# Nanobody edits at the surface of LolA

The target is the outer membrane lipoprotein carrier protein LolA from Brevibacillus invocatus.

Target sequence: MAASATQNQNQNQNQTQTARLIEEILAKKRVPVYAECTSTVYQFNFNRYDITKLIYWDNTANGLYRDEASTMSDGPVHQVVSKDGKTTIYKVGDPRAIVYPAPTTFAASIDPVYNLNKLKATTDITLAGEEQISNRPTYHFVGKGKAVPIPPNMPVLEASKNRKYPDLELWIDKETGIVMKSKGDHFETLVTKLDVAPPFAPDTFTLTLPQGVKTVTQEDLMKEEQAKQTP

Starting nanobody, numbered sequentially along the chain: QVQLQESGGGLVQAGGSLRLSCAASGSDISGYVVGWYRQAPGKQRELLASIKDIFRTYYADSVKDRFTISRDNAKNTVYLQINSLKPEDTAVYYCNSADVDNGYVLFEYWGQGTQVTVSS

Modelled complex:
């Protein structure tokens, strides 16, 4: 009786402290960052796939983002969300770049808002402690996946009715709130270098295409597909 | 809440073609990787193809010369063109999406899918 009541009180205090800490992190003033990030991903539960990214994120202005991503077998793909809200994607060496009229990418690997909101929405969270990641002090959050709610009146496969969200762990930089490491059932990401408030060049969020590279839109690509289907 | 709906299946003779659609509602999925899967009776669900954009696509070896994945972000829809169909392609076909950079499957439930039946 007394030991059970004391244990429940400590659990409630720990859960309240963890929730408070997360809200403090979410409320931090955002600063621009440059990050180098590596990821190991099992693409849809098979073959290991390693990604290295250079990330430029103007965390203080809406939507400004650039990355340069490479794998072992594919050359770099550059993507930029520019001041006009468009996204340009270019694979080095390709004769074409694609332009979207809206943001189609963001700092998903490192953004504390995206990742902590996902953790809150899909897991039961424990603060496991503090840990150094890439020579930076971090909070280590461990999220155990909750049951997936079944949407009303949506036809779902019967086996899906008992599914849980994946477990998720986040290591959050104490100073900036940046996600320094994340780990889920099918991936692990690690920030190996973080520069806080770097002096970005004025053209950092402008993707300069090599001479001869042509831009195409989603409409252009769909017209090409339609033309191939017509004799 | 994001919902994915598969369509475009049906009965087709061997050698035929179908175009499957995965339409999203409730949120924009243009920043996510979308995959097409299938499951035949008594078999495990298998990944056939996935797409982030025209530069970042994946195809399983069993289908890579016959299937083509594409997306139209303006319609919030991903397509799977399935050509040169064989009786062993008979299955229920599903779509699902993943976090762009983390390989995380965003939708933890599966819809009923769309049935593809290939007769000899």
């Amino acid at each position: 009786m007394a030991a059970s009541a004391t244990q429940n009180q400590n659990q409630n205090q720990n859960q309240t402290q963890t929730a408070r800490l997360i809200e403090e992190i979410l409320a931090k003033k955002r600063v621009p960052v440059y990050a180098e990030c590596t990821s190991t991903v099992y693409q849809f539960n098979f073959n290991r796939y390693d990604i290295t990214k250079l990330i430029y994120w103007d965390n203080t202005a809406n939507g400004l983002y650039r990355d340069e991503a490479s794998t072992m077998s594919d050359g770099p793909v550059h993507q930029v969300v520019s001041k006009d809200g468009k996204t340009t994607i270019y694979k080095v060496g390709d004769p074409r770049a694609i332009v979207y009229p809206a943001p189609t990418t963001f700092a998903a690997s490192i953004d504390p808002v995206y990742n902590l909101n996902k953790l809150k929405a899909t897991t039961d969270i424990t603060l496991a402690g503090e840990e150094q990641i890439s020579n930076r002090p971090t909070y280590h959050f461990v999220g155990k996946g909750k049951a997936v709610p079944i949407p009303p009146n949506m036809p779902v496969l019967e086996a899906s009715k008992n599914r849980k969200y994946p477990d998720l762990e986040l290591w959050i930089d104490k100073e900036t709130g940046i996600v320094m490491k994340s780990k889920g059932d099918h991936f692990e990401t690690l920030v190996t270098k973080l520069d806080v408030a770097p002096p970005f060049a004025p053209d950092t969020f402008t993707l300069t295409l090599p001479q001869g590279v042509k831009t195409v839109t989603q409409e252009d690509l769909m017209k090409e597909e339609q033309a191939k289907q017509t004799p | 809440q994001v919902q994915l709906q598969e369509s475009g299946g049906g009965l087709v003779q061997a050698g035929g073609s179908l175009r499957l659609s995965c339409a999203a509602s409730g949120s924009d999925i243009s920043g996510y990787v979308v995959g097409w899967y299938r499951q035949a009776p008594g078999k495990q669900r298998e990944l056939l193809a996935s797409i982030k954009d025209i530069f970042r696509t994946y195809y399983a070896d069993s289908v890579k010369d016959r299937f083509t994945i594409s997306r139209d972000n303006a319609k919030n829809t991903v397509y799977l063109q399935i050509n040169s169909l064989k009786p062993e392609d008979t299955a229920v076909y599903y779509c699902n999406s993943a976090d762009v950079d983390n390989g995380y499957v965003l939708f933890e439930y599966w819809g009923q899918g769309t049935q593809v039946t290939v007769s000899s």

All structures and effects of edits described here are computed predictions rather than measurements.

## Step 1. G31L/Y58R

With G31L/Y58R installed, the nanobody is predicted to be a better binder. In CDR1, G31 only grazes target T104, whereas leucine lies against the loop formed by T104, T105 and F106. In CDR2, Y58 skims target F46, while arginine rests against both F46 and Y49, as suits a side chain that associates well with aromatic rings. Binder K52 also gains a hydrogen bond to the backbone of target T104. Either edit could account for the gain, and the pair becomes the parent.

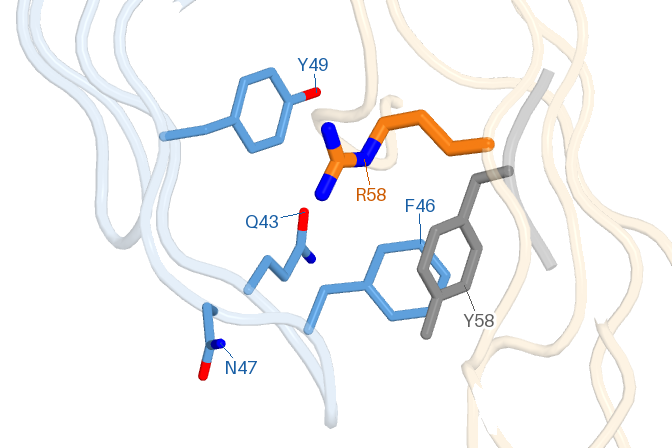
Y58R beside target Q43, F46, N47 and Y49, with the old side chain in gray, the new one in orange and target residues in blue. Here and below, any dashes link polar atoms that lie close in one sampled model; the text goes by what most predictions agree on, which may be fewer bonds.

## Step 2. Y32V/D99S/G103E

From what the model says, Y32V/D99S/G103E likely diminishes binding. Valine gives up the light contact of CDR1's Y32 with target Y114. In CDR3, serine removes a negative charge near target K118, and E103 only brushes target I51 and K53. The pose shifts, and binder L31 loses target T105. Even lightly engaged residues may help seat the loops. The parent stays.

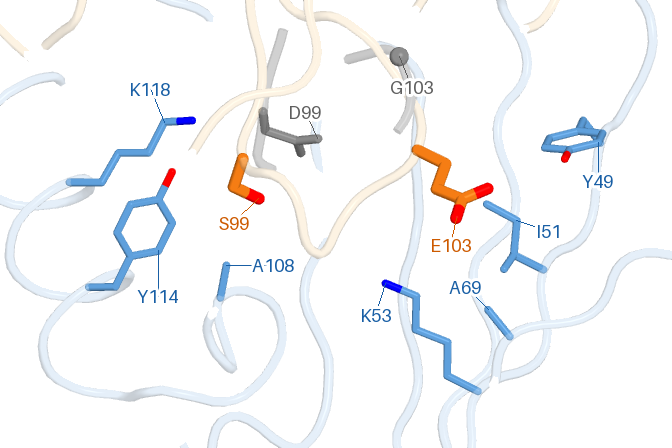
D99S and G103E with target I51, K53, Y114 and K118.

## Step 3. S30N/R56K

In the prediction, S30N/R56K makes the binder far less sticky, and it cannot be placed reliably on LolA. S30 in CDR1 has only a glancing contact with target T104, but R56 in CDR2 lies against target V77 and hydrogen-bonds to Q79. Lysine keeps the charge but lacks arginine's reach and flat guanidinium group. That makes R56K the likelier cause, though S30N is not cleared. Neither edit is kept.

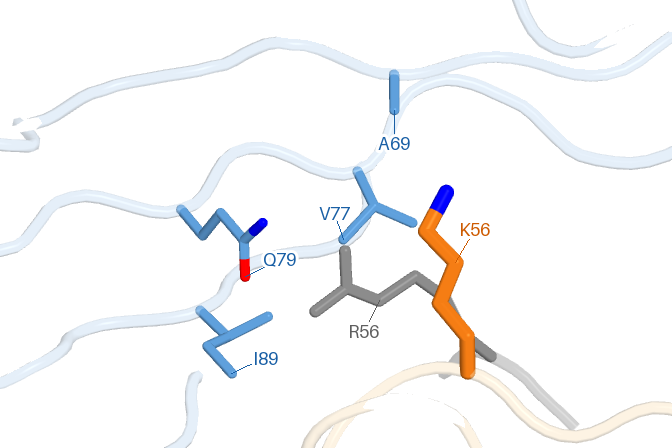
R56K, laid onto the parent's pose, with target V77, Q79 and I89.

## Step 4. F55T/R56F/Y109S

The F55T/R56F/Y109S variant shows sharply reduced predicted binding, with no trustworthy docked arrangement. In the parent, F55 in CDR2 spreads across target V77, I89, Y90, K91 and D94, a surface threonine is too small to cover. Phenylalanine at 56 cannot hydrogen-bond to target Q79, and serine removes the CDR3 ring that meets target V148, M154 and V156. Any of these losses could matter, and the parent is unchanged.

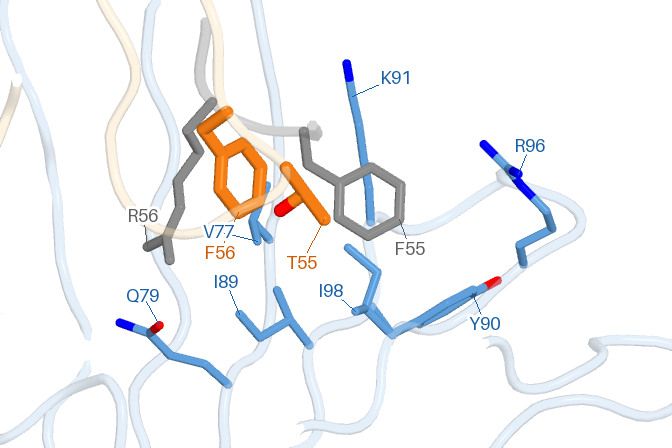
F55T and R56F, laid onto the parent's pose, with target V77, Q79, I89, Y90 and K91.

## Step 5. K52Y/D101F

If the binder undergoes K52Y/D101F, its complex is expected to form much less readily. The model finds no convincing placement. The parent's K52 hydrogen-bonds to the backbone of target T104, while D101 in CDR3 forms a salt bridge with target K53 and hydrogen-bonds to S109. Bulky rings probably fit poorly in one or both of these polar sites. The pair is dropped.

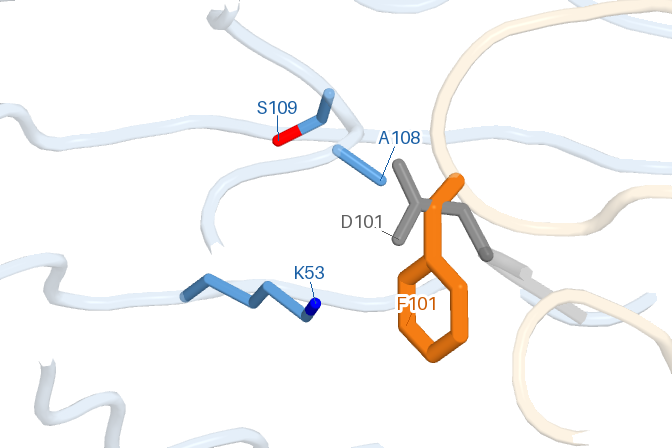
D101F with target K53, A108 and S109.

## Step 6. D101S/G103L/Y109D

With D101S/G103L/Y109D, predicted affinity stays about where it was. Serine at 101 remains against target S109 but gives up the hydrogen bonds and the K53 salt bridge, and L103 finds no lasting partner. D109 keeps target V148, trading M154 and V156 for a salt bridge with R163. Gains and losses may cancel, but neither D101 nor Y109 appears indispensable. The parent is retained.

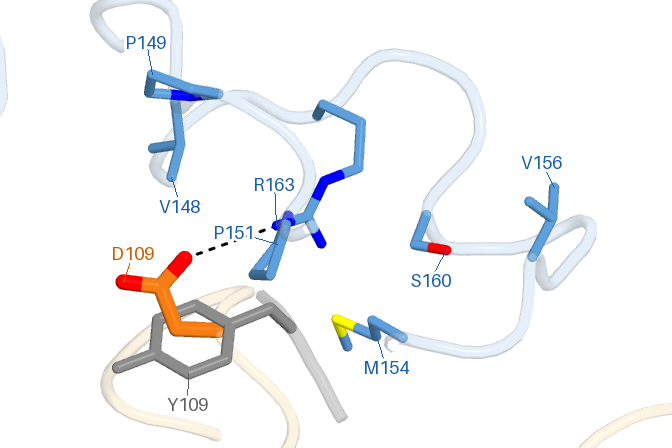
Y109D with target V148, M154, V156 and R163.

## Step 7. L31V/F55Q/V105R

Carrying L31V/F55Q/V105R, the nanobody is predicted to be a far poorer binder, with no dependable pose. Valine shortens the side chain that reaches target T104 through F106. Glutamine replaces the F55 ring with a flexible amide, probably a poor match for target V77 and I89. V105 in CDR3 has no persistent contact to lose, although arginine adds bulk and charge there. None is carried forward.

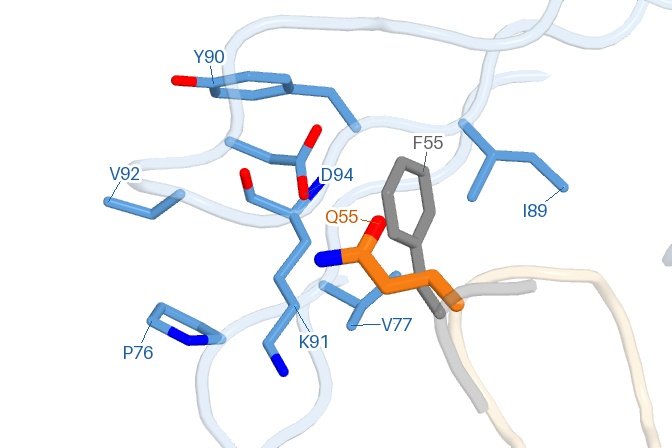
F55Q, laid onto the parent's pose, with target V77, I89, Y90, K91 and D94.

## Step 8. R56S/G103S

According to the model, R56S/G103S likely weakens binding severely, leaving the binder's position uncertain. G103 makes no regular contact with LolA, whereas serine at 56 is presumably too short to reach target V77 and Q79 as arginine does. Lysine, phenylalanine and serine at 56 have now all accompanied large losses, which points toward arginine itself. The parent stands.

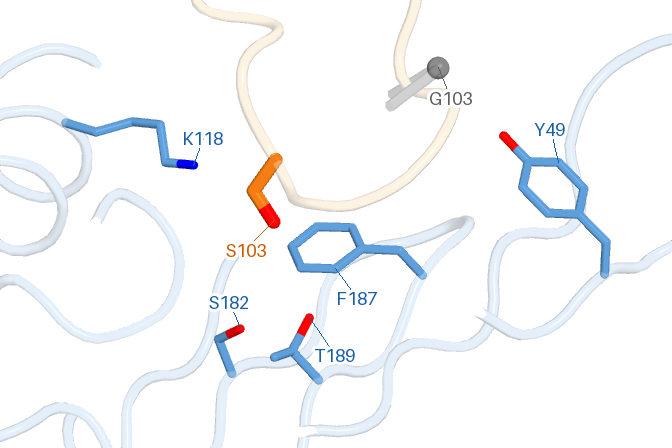
G103S, laid onto the parent's pose, with target Y49, K118 and F187.

## Step 9. Y32R/F55Y

As modelled, Y32R/F55Y leaves the binder much less sticky and without a credible pose. Arginine brings a positive charge to a position that only brushes target Y114. Tyrosine keeps the ring at 55 but adds a hydroxyl, which may be hard to accommodate around target I89 through K91. Y32 also changed in the loss at step 2, so either edit may be responsible. Both are discarded.

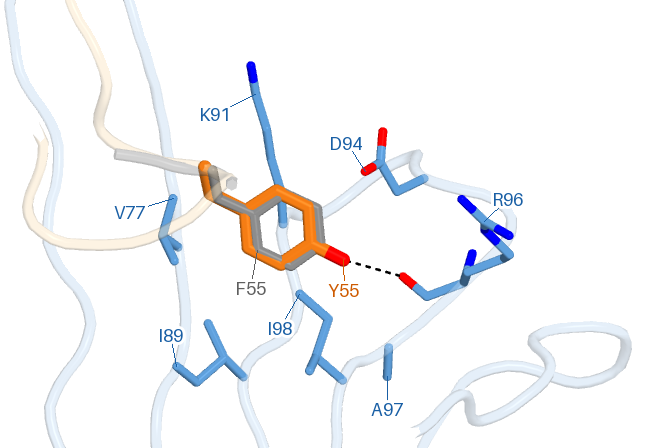
F55Y with target V77, I89, K91, D94 and I98.

## Step 10. Y32N/F55L

The Y32N/F55L variant shows greatly reduced computed binding, and its placement is again unreliable. Asparagine removes the aromatic ring near target Y114. Leucine keeps position 55 hydrophobic but lacks the broad, flat face that phenylalanine presents to the target's I89 strand. Hydrophobicity alone may be insufficient, although the edit at 32 clouds that inference. The parent carries on.

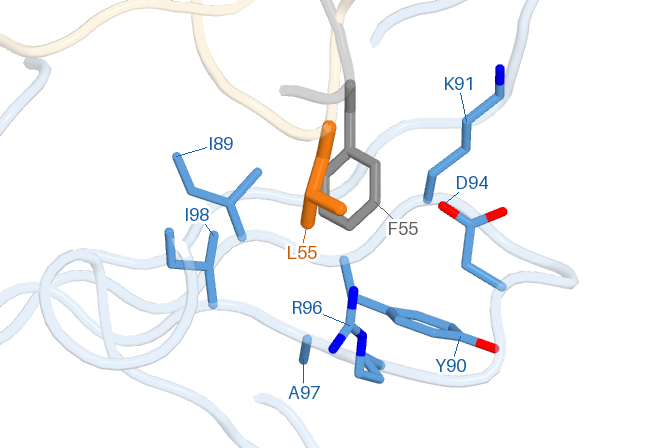
F55L with target I89, Y90, K91, D94 and I98.

## Step 11. G103S/V105S

After G103S/V105S, the complex is expected to form more readily. Neither original CDR3 residue has a stable partner, and the serines only graze the target, S103 at Y114 and S105 at P166. The clearer changes are nearby. Binder V100 trades target F106 for V41, E108 hydrogen-bonds to target Y165, and Y109 hydrogen-bonds to the backbone of target P149. The serines may let CDR3 settle more favorably, even though binder K52 loses its bond to target T104.

This variant becomes the parent. Since G103S is tolerated here, R56S looks the more probable cause of the loss in step 8.

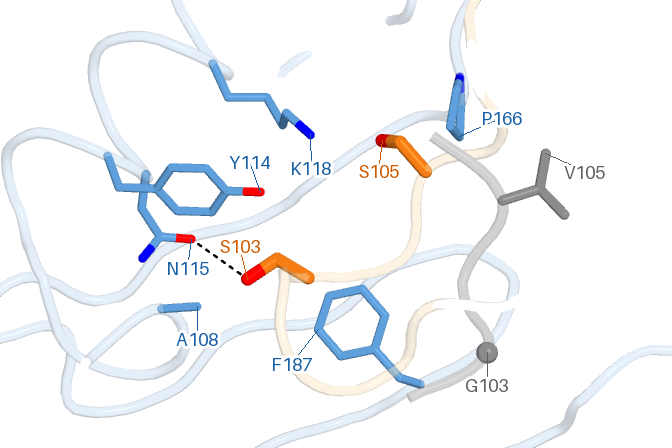
G103S and V105S, with the previous binder laid onto the new pose, beside target Y114, K118, P166 and F187.

## Step 12. A98Y/Y104W

With A98Y/Y104W, modelled affinity is essentially unchanged. A98 in CDR3 already makes a backbone hydrogen bond to target Q43, and tyrosine both hydrogen-bonds to that residue and leans against it. W104 keeps the contacts of Y104 with target K118, L168 and F187 but loses P166. The V100 and E108 contacts gained in step 11 also disappear, perhaps offsetting any benefit from the larger rings. The parent is kept.

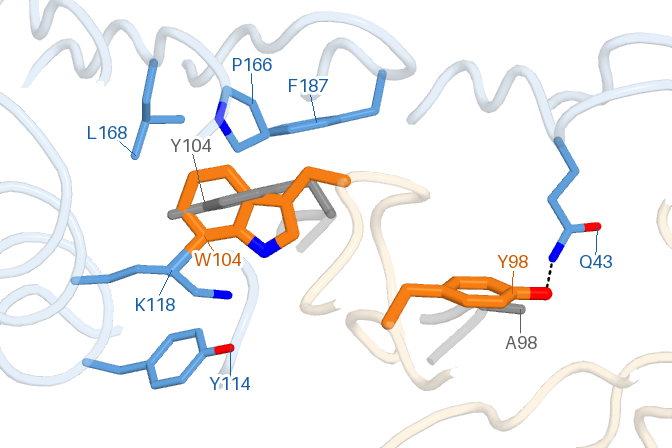
Y104W and A98Y with target Q43, K118, P166, L168 and F187.

## Step 13. K52V/S105Y/L106I

With K52V/S105Y/L106I in place, the nanobody is predicted to be a much weaker binder. K52 now only skims target Q79 and T105, and valine makes a similarly faint contact with Y49. Y105 grazes target P166 just as serine does. The clearest local loss is in CDR3, where L106 rests on target F44 and the β-branched isoleucine does not. The pose also shifts, and binder L31 loses target T104 and T105, so the cost may be spread across the interface. The edits are not adopted.

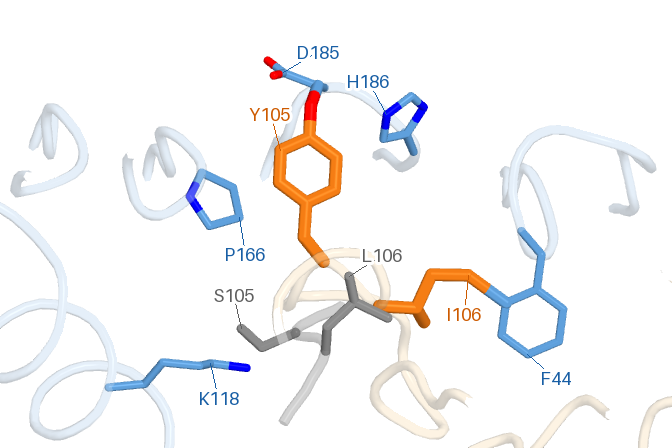
S105Y and L106I with target F44, K118, P166 and H186.

## Step 14. L31D/D53N

The model suggests that L31D/D53N greatly diminishes binding. Aspartate at 31 keeps target F106 but loses T104 and T105, putting a charge where leucine offered a nonpolar surface. N53 in CDR2 still meets target I89, but binder R56 loses its hydrogen bond to target Q79. Poorer coverage at 31, a disturbed CDR2, or both could explain the drop. The parent remains.

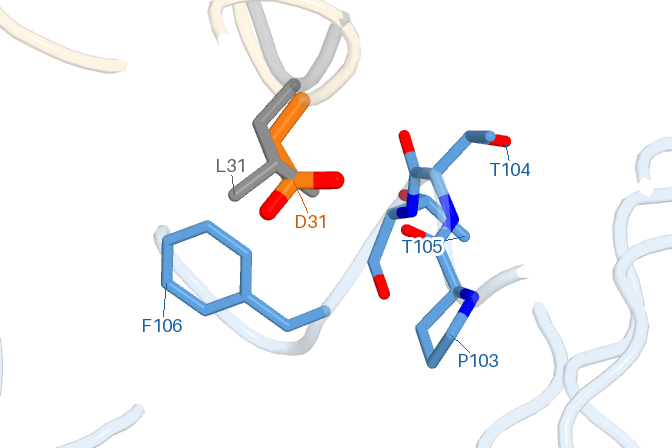
L31D with target P103, T104, T105 and F106.

## Step 15. I54Y/L106F

In the computation, I54Y/L106F leaves the binder about as sticky as before. Tyrosine at 54 in CDR2 keeps isoleucine's contact with target L221, adds I98 and hydrogen-bonds to R96. F106 in the binder leaves target F44 for R163, Y165 and P166. Binder K52 also comes close to the like-charged target K53. The added contacts bring no net gain, and the parent is not replaced.

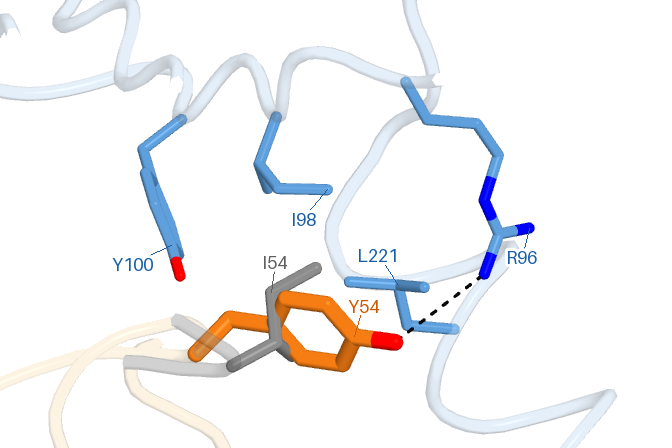
I54Y with target R96, I98, Y100 and L221.

## Step 16. V34M/I54E/S103G

The V34M/I54E/S103G variant shows improved predicted binding. Position 34 in CDR1 has no consistent target contact before or after, and restoring glycine at 103 exchanges a light touch on target Y114 for one on F187. Glutamate at 54 gives up target L221 but lies against I98 and hydrogen-bonds to Y100 and Q218, linking a strand and a helix of LolA. Binder F55 also gains target I98, and framework N73 engages target Q218.

The F55 contact and N73's backbone bond also appear in step 15 without benefit, so the glutamate's own hydrogen bonds are a plausible explanation, although no variant isolates them. All three edits are accepted.

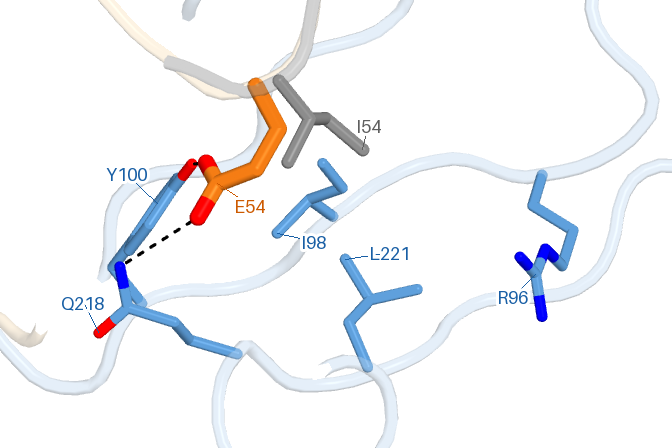
I54E with target R96, I98, Y100, Q218 and L221.

## The resulting design

The best design is the step 16 variant, which carries G31L/V34M/I54E/Y58R/V105S relative to the start. It is predicted to bind far better than the starting nanobody, and its interface is modelled with confidence.

Final sequence: QVQLQESGGGLVQAGGSLRLSCAASGSDISLYVMGWYRQAPGKQRELLASIKDEFRTRYADSVKDRFTISRDNAKNTVYLQINSLKPEDTAVYYCNSADVDNGYSLFEYWGQGTQVTVSS

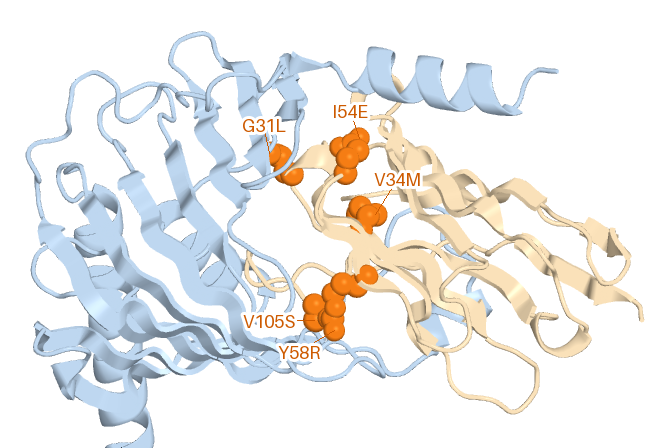
The whole final complex, with the target in pale blue, the binder in pale orange and side chains that differ from the start as orange spheres.

## What LolA wants from a binder

The predictions favor a CDR2 with phenylalanine at 55, lying across target I89 through K91 and I98, and arginine at 56, reaching target V77 and Q79. Every variant altering either loses heavily, even with a conservative replacement, although each carries other edits too. The favored design flanks them with a hydrogen-bond acceptor, E54, for target Y100 and Q218, and with R58 against target F46 and Y49. In CDR1, it uses a nonpolar side chain long enough to cover target T104 through F106, namely L31.

CDR3 appears more forgiving. The predictions favor small residues at 103 and 105, with L106 against target F44, and E108 and Y109 hydrogen-bonding to target Y165 and P149. The salt bridge from D101 to target K53 persists but seems negotiable, and larger rings at 98 and 104 together bring no modelled gain.

Beyond preserving F55 and R56, the predictions argue against shortening or charging position 31. They also counsel caution with binder Y32 and K52, whose replacements always accompany losses that their sparse contacts do not fully explain.